# Side-chain replacements in an antibody Fv against USP19

The target is human ubiquitin carboxyl-terminal hydrolase 19 (USP19).

Target sequence: LAFVKNDSYEKGPDSVVVHVYVKEICRDTSRVLFREQDFTLIFQTRDGNFLRLHPGCGPHTTFRWQVKLRNLIEPEQCTFCFTASRIDICLRKRQSQRWGGLE

Starting Fv, numbered sequentially along each chain: VH: QVQLVQSGAEVKKPGSSVKVSCKASGYYFEQYAISWVRQAPGQGLEWMGGIIPIFGTANYAQKFQGRVTITADKSTSTAYMELSSLRSEDTAVYYCARTYEFGDSEYYFDYWGQGTTVTVSS VL: QSVLTQPPSASGTPGQRVTISCSGSSSNIGSNYVNWYQQLPGTAPKLLIYDNNERPRGVPDRFSGSKSGTSASLAISGLQSEDEADYYCAAWDDSLSGYVFGGGIKLTVL

Predicted starting complex, target first:
């Protein structure tokens, strides 16, 4: 139930890329889960700017962000990467069609 | 393709321990929980506990607290369940299952291993 | 004994509709999602319904789930011989801090 700065774009006919702008993700305590029409990011972070937006939260707080998707994906073909500055999520579309938006 | 392959059948004496392995493939092993569920002959399903491999900490059904140890090895994508102080009533098929877990309200097993028969007899 | 209560057996004839019940409490079904598992003879269980009424990919739409209060139901329409199996309801229980199953119901297709 976190407020996260994000954007997304369609990459060709088969993929949607989502960027989540949270720095210093704690890899050892963070997870990304995929289902057929949603994904869930579960994370801890040391990003001071992010934490200031969430009063009462700190580096040991577990944040959750779930997105109900506009269309179906192939959960086991989706990928993610934690970087120093953001989280990159690549969603594999089930059908090669334009979504026109993430949600 | 998600696949969970368990170690083979075991025959054990009362008082001993058994350790069953569950090798996962086809998904991000460390991101999803693995649970252990057993089924005694002719009986129903019984949840024993589970682990989220990236955290490394396990939770256990109260009935098994103190006798069961669940672990995960991220480098080999393998979960383990060890049950100690075996009794004849521990004779059962032991299943591992990939667990979708989100908060307390969503918890279910979407892919199952083939089962490992453990027989405890003197 | 099982935390969730199911009748031990049910039967139906091909083409008919069967409803399988599951009774729990406020600490499990009343507060948390209900899931259903099918176990064919000699095989591992298989997820049939999750989150009360959602079907995984590959589960026919003749299987449907519902929940009311502390009780849940699995309906099977257009009953087929291959539906003969054991069916388990399950849910997280807040007071036990654990996952609980019903005792299972053996469905016979006559």
């Amino acid at each position: 139930l976190a407020f996260v700065k994000n954007d997304s774009y369609e990459k060709g006919p088969d993929s949607v890329v989502v960027h989540v702008y949270v720095k210093e993700i704690c890899r050892d305590t963070s997870r990304v889960l995929f289902r057929e029409q949603d994904f869930t990011l579960i994370f801890q972070t040391r990003d001071g700017n992010f934490l200031r937006l969430h009063p009462g939260c700190g580096p040991h707080t577990t944040f959750r962000w779930q997105v109900k998707l506009r269309n179906l994906i192939e959960p086991e073909q989706c990928t993610f990467c934690f970087t120093a500055s953001r989280i990159d999520i690549c969603l594999r579309k089930r059908q090669s069609q334009r979504w026109g938006g993430l949600e | 393709q998600v696949q969970l392959v368990q170690s083979g059948a075991e025959v054990k004496k009362p008082g001993s321990s058994v350790k069953v392995s569950c090798k996962a493939s086809g998904y991000y092993f460390e991101q999803y929980a693995i649970s252990w569920v057993r089924q005694a002959p002719g009986q129903g399903l019984e949840w024993m506990g589970g682990i989220i491999p990236i955290f490394g900490t396990a939770n256990y059904a109260q009935k098994f607290q103190g006798r069961v140890t669940i672990t995960a090895d991220k480098s080999t994508s393998t979960a383990y369940m060890e049950l100690s102080s075996l009794r004849s009533e521990d004779t059962a098929v032991y299943y591992c299952a990939r667990t979708y877990e989100f908060g307390d309200s969503e918890y279910y097993f979407d892919y199952w291993g083939q089962g490992t028969t453990v027989t405890v007899s003197s | 004994q099982s935390v969730l209560t199911q009748p031990p057996s049910a039967s139906g004839t091909p083409g008919q509709r069967v409803t399988i019940s599951c009774s729990g409490s406020s600490s499990n079904i009343g507060s948390n999602y209900v899931n259903w598992y099918q176990q064919l003879p000699g095989t591992a269980p298989k997820l049939l319904i999750y989150d009360n009424n959602e079907r995984p990919r590959g589960v026919p739409d003749r299987f449907s789930g519902s929940k009311s209060g502390t009780s849940a139901s699995l309906a099977i329409s257009g009953l087929q011989s291959e539906d003969e199996a054991d069916y388990y309801c399950a849910a997280w229980d807040d007071s036990l801090s654990g996952y609980v199953f019903g005792g299972g119901i053996k469905l016979t297709v006559l």

All structures and binding effects described here are computed, and none is measured.

Round 1. With heavy I54T + G103D in place, predicted binding is about the same as for the starting Fv. In CDR-H2, the smaller heavy T54 keeps the isoleucine's contact with target D28 but loses target R31. Heavy D103 in CDR-H3 only grazes target R64, as the glycine does. New hydrogen bonds from heavy Y100 to target Q66 and from heavy E101 to target R31 bring no net gain. The starting Fv remains the parent sequence.

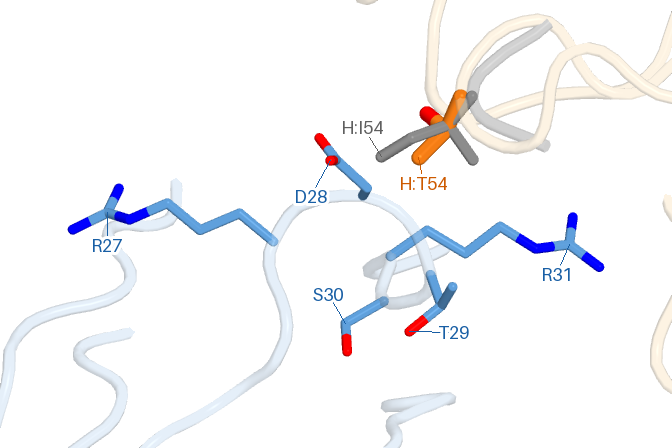
Heavy I54T beside target R27 to R31, with the old side chain gray, the new one orange and target residues blue. Each close-up shows one of several predicted models, with close polar atoms joined by dashes; the description keeps to bonds found in a majority of the models.

Round 2. Heavy Q31N + G103D makes predicted binding stronger. The shorter heavy N31 in CDR-H1 keeps a backbone hydrogen bond to target R31 but gives up packing against target R31 and F80 and a bond to the target V32 backbone. Heavy E101 trades its salt bridge with target R31 for a backbone hydrogen bond, and heavy F102 gains one to target R64, which heavy D103 only brushes. Better seating of the CDR-H3 backbone may explain the gain, though neither replacement is isolated. Both enter the parent sequence.

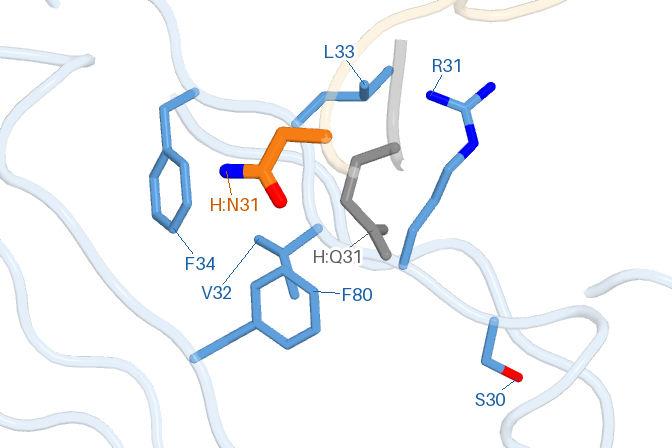
Heavy Q31N beside target S30 to F34 and F80.

Round 3. The effect of heavy I54R + F102Y is to leave predicted affinity essentially unchanged. Heavy R54 exchanges packing against target R31 for hydrogen bonds to the backbone of target R27 and S30. Heavy Y102 keeps the phenylalanine's contacts with target T40 and R64 but loses target Q66. Neither replacement is kept.

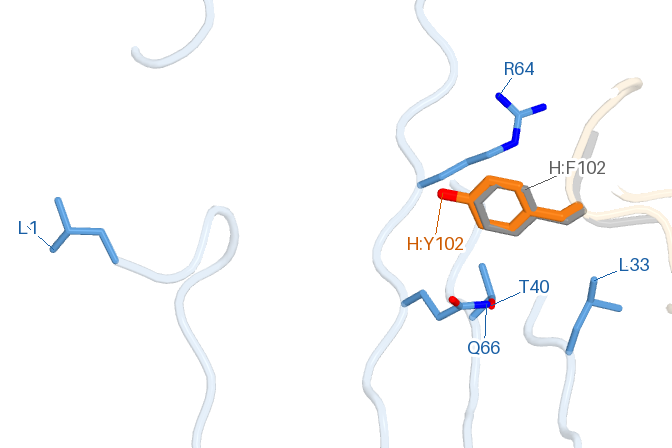
Heavy F102Y among target L1, L33, T40, R64 and Q66.

Round 4. The binder carrying heavy E30S + F102Y is predicted to underperform the parent sequence by a wide margin. In the parent, heavy E30 only grazes target R31, while heavy F102 rests against target T40, R64 and Q66. The variant cannot be placed reliably on the target, so its contacts offer no explanation, and it is dropped.

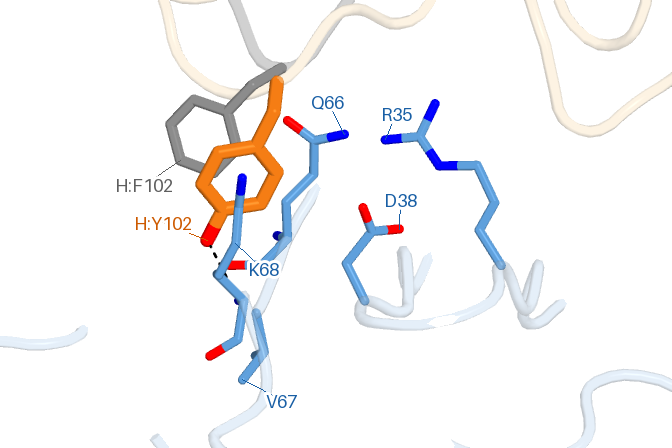
Heavy F102Y near target R35, D38 and Q66 to K68, with the parent binder overlaid on the variant's pose.

Round 5. Light R57E seems to hurt predicted binding severely. In CDR-L2, light R57 forms a salt bridge with target E74 and lies against target E36 and R94. Glutamate could relieve the like-charge pairing with target R94, but it would put a negative charge beside two acidic residues. That cost probably dominates, although the variant has no dependable bound structure to confirm it. The arginine stays.

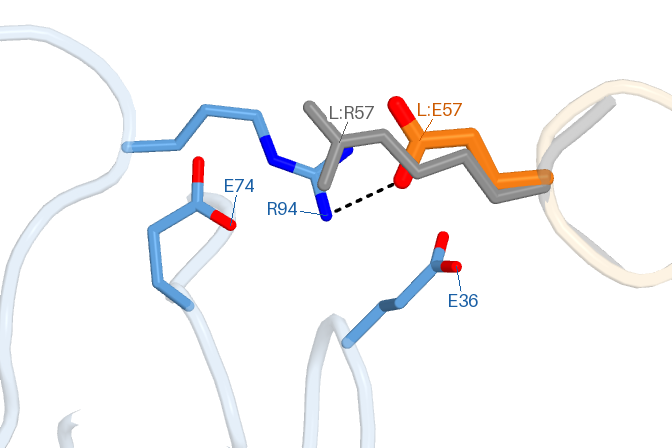
Light R57E beside target E36, E74 and R94.

Round 6. With heavy I54T + F55W + F102Y in place, modelled binding is about level with the parent sequence. Heavy T54 gives up packing against target R31 for glancing contacts. Where heavy F55 lies along target D28 to R31, the larger tryptophan contacts target T29, bonds to its backbone and reaches target I42. Heavy Y102 preserves the phenylalanine's contacts. Gains and losses may cancel, and the parent stands.

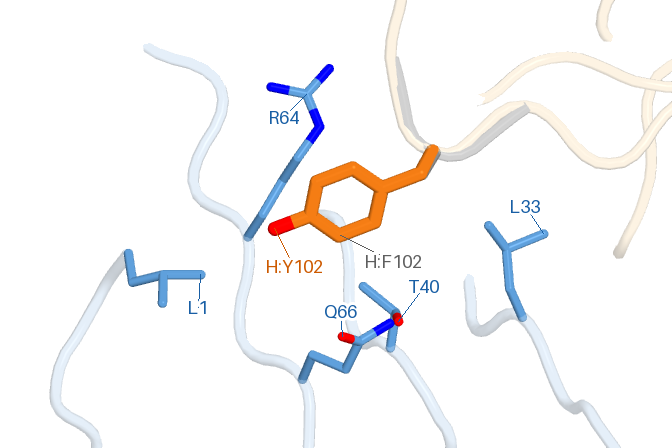
Heavy F102Y with target L1, L33, T40, R64 and Q66.

Round 7. Heavy F102Y alone makes no appreciable difference to predicted binding and is not kept. The ring still meets target T40 and R64 and the backbone hydrogen bond persists, while contact with target Q66 lapses. This tolerance suggests that the loss in round 4 involves heavy E30S, alone or together with the tyrosine.

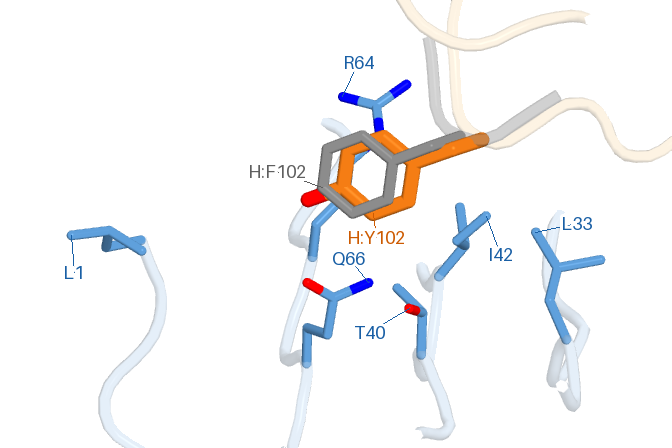
Heavy F102Y among target L1, L33, T40, I42, R64 and Q66.

Round 8. The effect of heavy G50R + I54T + F55W + D104S is to raise predicted affinity slightly. Heavy position 54 shifts its contact from target R31 to D28. Heavy W55 again bonds to the target T29 backbone and reaches the hydrophobic target I42, a plausible fit for a large ring with a hydrogen-bond donor. Heavy positions 50 and 104 make no lasting target contact before or after, so any contribution is presumably indirect. The credit cannot be divided, and all four enter the parent sequence.

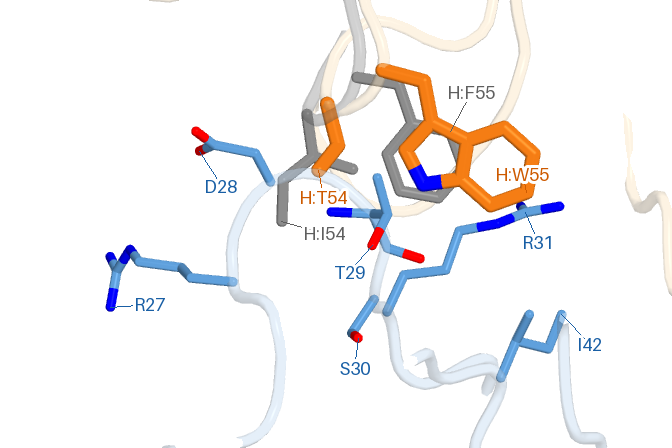
Heavy I54T + F55W beside target R27 to R31 and I42.

Round 9. The binder carrying heavy Y28H + D103Y falls far short of the parent sequence in predicted binding. Heavy Y28 rests on target T79, whereas histidine only skims target C78 and T79. Heavy Y103 adds packing against target L1 and R64 and a bond to the target L1 backbone. However, heavy E101 and F102 lose the backbone hydrogen bonds gained in round 2, and light R57 loses target E36. The bulky tyrosine may unseat CDR-H3, but the histidine could also contribute. Both are dropped.

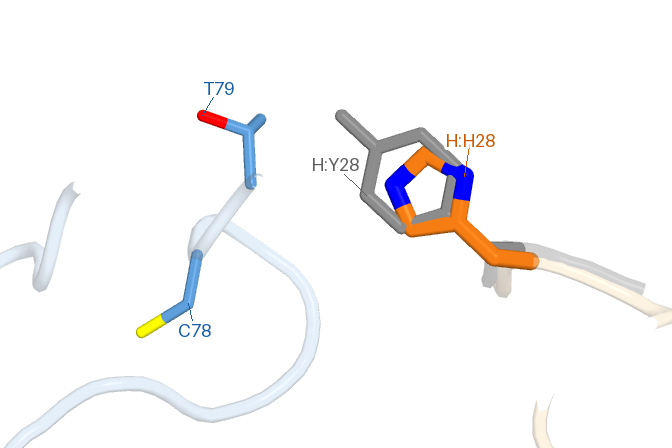
Heavy Y28H beside target C78 and T79.

Round 10. Heavy E30Y + F102Y seems neutral for predicted binding and is not kept. Neither residue at heavy position 30 engages the target steadily, and heavy Y102 holds target T40 and R64 but not Q66. The loss in round 4 is therefore hard to attribute simply to removing a negative charge.

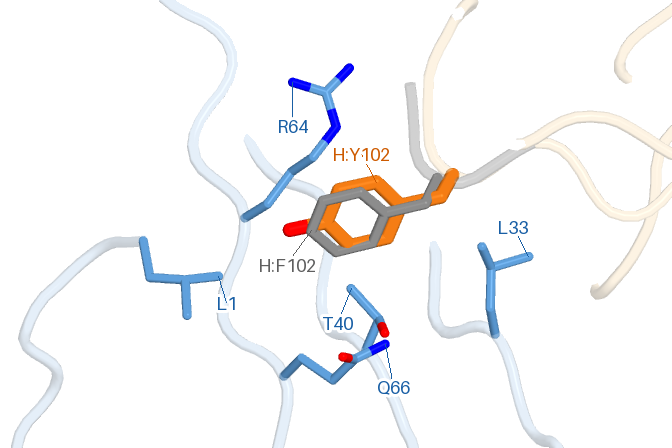
Heavy F102Y near target L1, L33, T40, R64 and Q66.

Round 11. With heavy T54I in place, computed binding is about the same as for the parent sequence. The restored isoleucine lies against target R31 and F80 instead of D28. This position apparently accepts either a small polar or a hydrophobic side chain, and threonine stays.

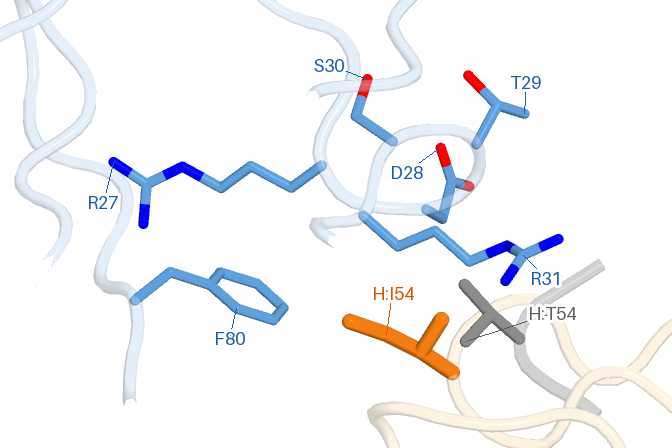
Heavy T54I beside target R27 to R31 and F80.

Round 12. Heavy Y28K + F102Y makes little difference to predicted binding. Heavy K28 replaces the tyrosine's contact with target T79 by lying against target F80 and bonding to its backbone, which may be an even exchange. Heavy Y102 retains the phenylalanine's contacts. The parent sequence is unchanged.

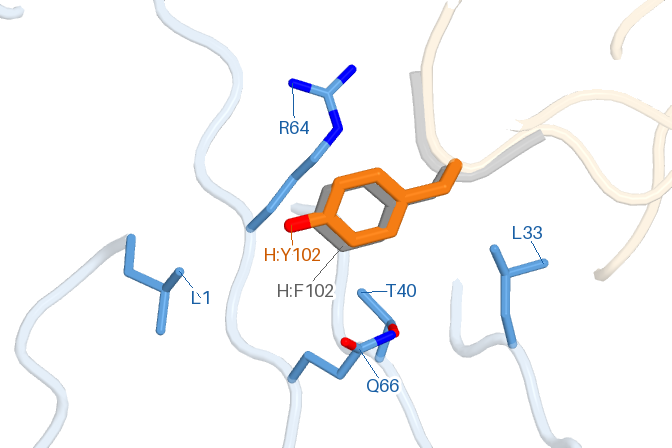
Heavy F102Y beside target L1, L33, T40, R64 and Q66.

Round 13. The effect of heavy F102Y alone on this parent sequence is to raise predicted affinity, and it is carried forward. Both aromatic residues contact target T40, R64 and Q66 and make the backbone hydrogen bond to target R64, so the contacts do not explain the gain. The same replacement is neutral in round 7, suggesting that its benefit depends on the changes adopted in round 8.

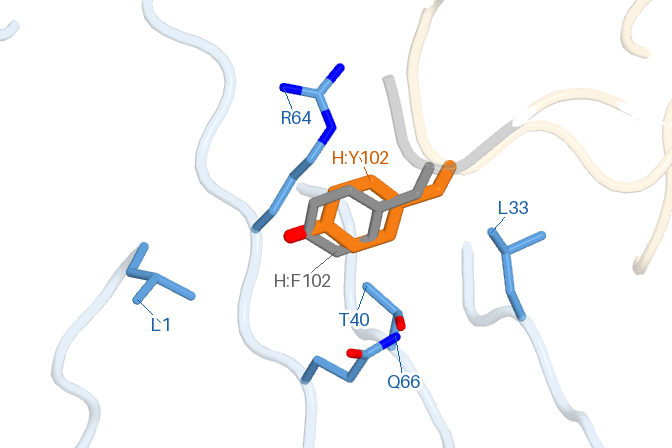
Heavy F102Y among target L1, L33, T40, R64 and Q66.

Round 14. The binder carrying heavy R50G + T54M + S104D is predicted to underperform the parent sequence greatly and is dropped. Heavy M54 settles against target R31 and F80, where threonine has only glancing contacts, and heavy N31, Y32 and Y100 also gain interactions. Heavy positions 50 and 104 still lack stable target contacts. None of this explains the loss, which may reflect an effect of the two reversions on loop shape.

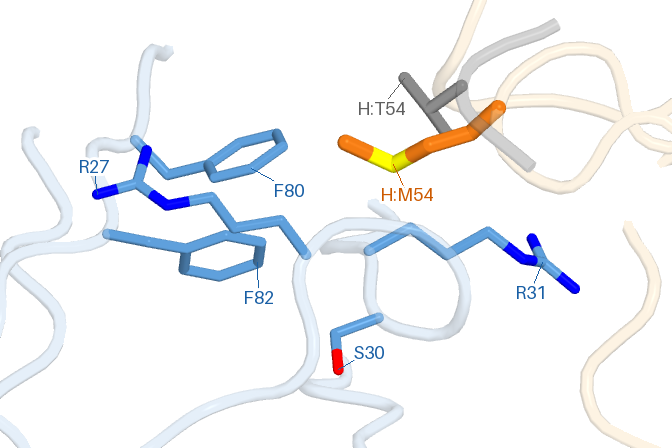
Heavy T54M beside target R27, S30, R31, F80 and F82.

Round 15. Heavy R50G + T54I + E101L seems to hurt predicted binding badly and is not kept. Heavy I54 contacts target D28 more firmly, and heavy L101 keeps the backbone bond to target R31 but removes a complementary charge. Heavy I52 and W55 lose target R31, while heavy Y28 and N31 gain contacts. Heavy R50G is shared with round 14, which suggests an indirect supporting role for the arginine without isolating it.

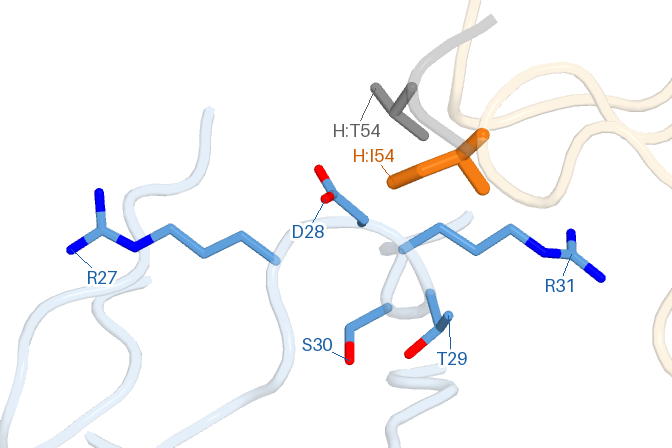
Heavy T54I beside target R27 to R31.

The best design is that of round 13, carrying heavy Q31N + G50R + I54T + F55W + F102Y + G103D + D104S and an unchanged light chain. Its predicted binding is far better than that of the starting Fv, and its interface is modelled with moderate confidence.

Final Fv: VH: QVQLVQSGAEVKKPGSSVKVSCKASGYYFENYAISWVRQAPGQGLEWMGRIIPTWGTANYAQKFQGRVTITADKSTSTAYMELSSLRSEDTAVYYCARTYEYDSSEYYFDYWGQGTTVTVSS VL: QSVLTQPPSASGTPGQRVTISCSGSSSNIGSNYVNWYQQLPGTAPKLLIYDNNERPRGVPDRFSGSKSGTSASLAISGLQSEDEADYYCAAWDDSLSGYVFGGGIKLTVL

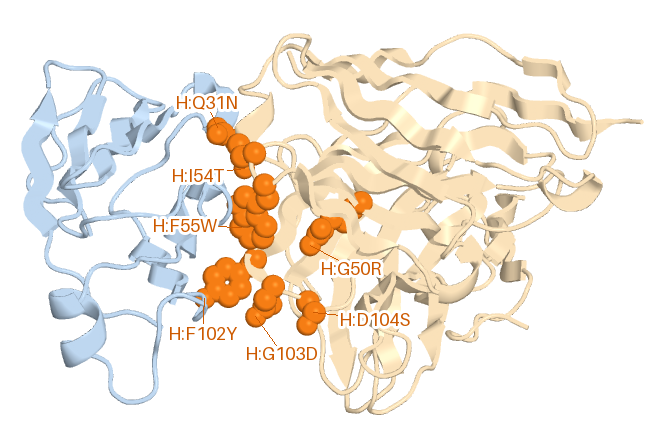
The final complex, with the target pale blue, the binder pale orange and side chains that differ from the start as orange spheres.

The predictions favor aromatic side chains against the target's strands: heavy Y102 on target T40, R64 and Q66, heavy Y100 on target L33 and R35, and heavy W55 reaching from the target loop around T29 to I42. They also favor keeping the backbone hydrogen bonds from heavy positions 101 and 102 to target R31 and R64. Complementary charges complete the modelled interface, with heavy R98 at target E76, light R57 at target E74, and heavy E106 and light D51 at target R35, although only light R57 is tested by replacement.

Heavy position 54 accepts varied side chains, while heavy N31 with D103, and heavy R50 with T54, W55 and S104, are favored as sets. The predictions disfavor charge reversal at light position 57 and, with less certain attribution, combinations containing heavy E30S, Y28H + D103Y or R50G. They give no reason to prefer a design merely because it gains contacts.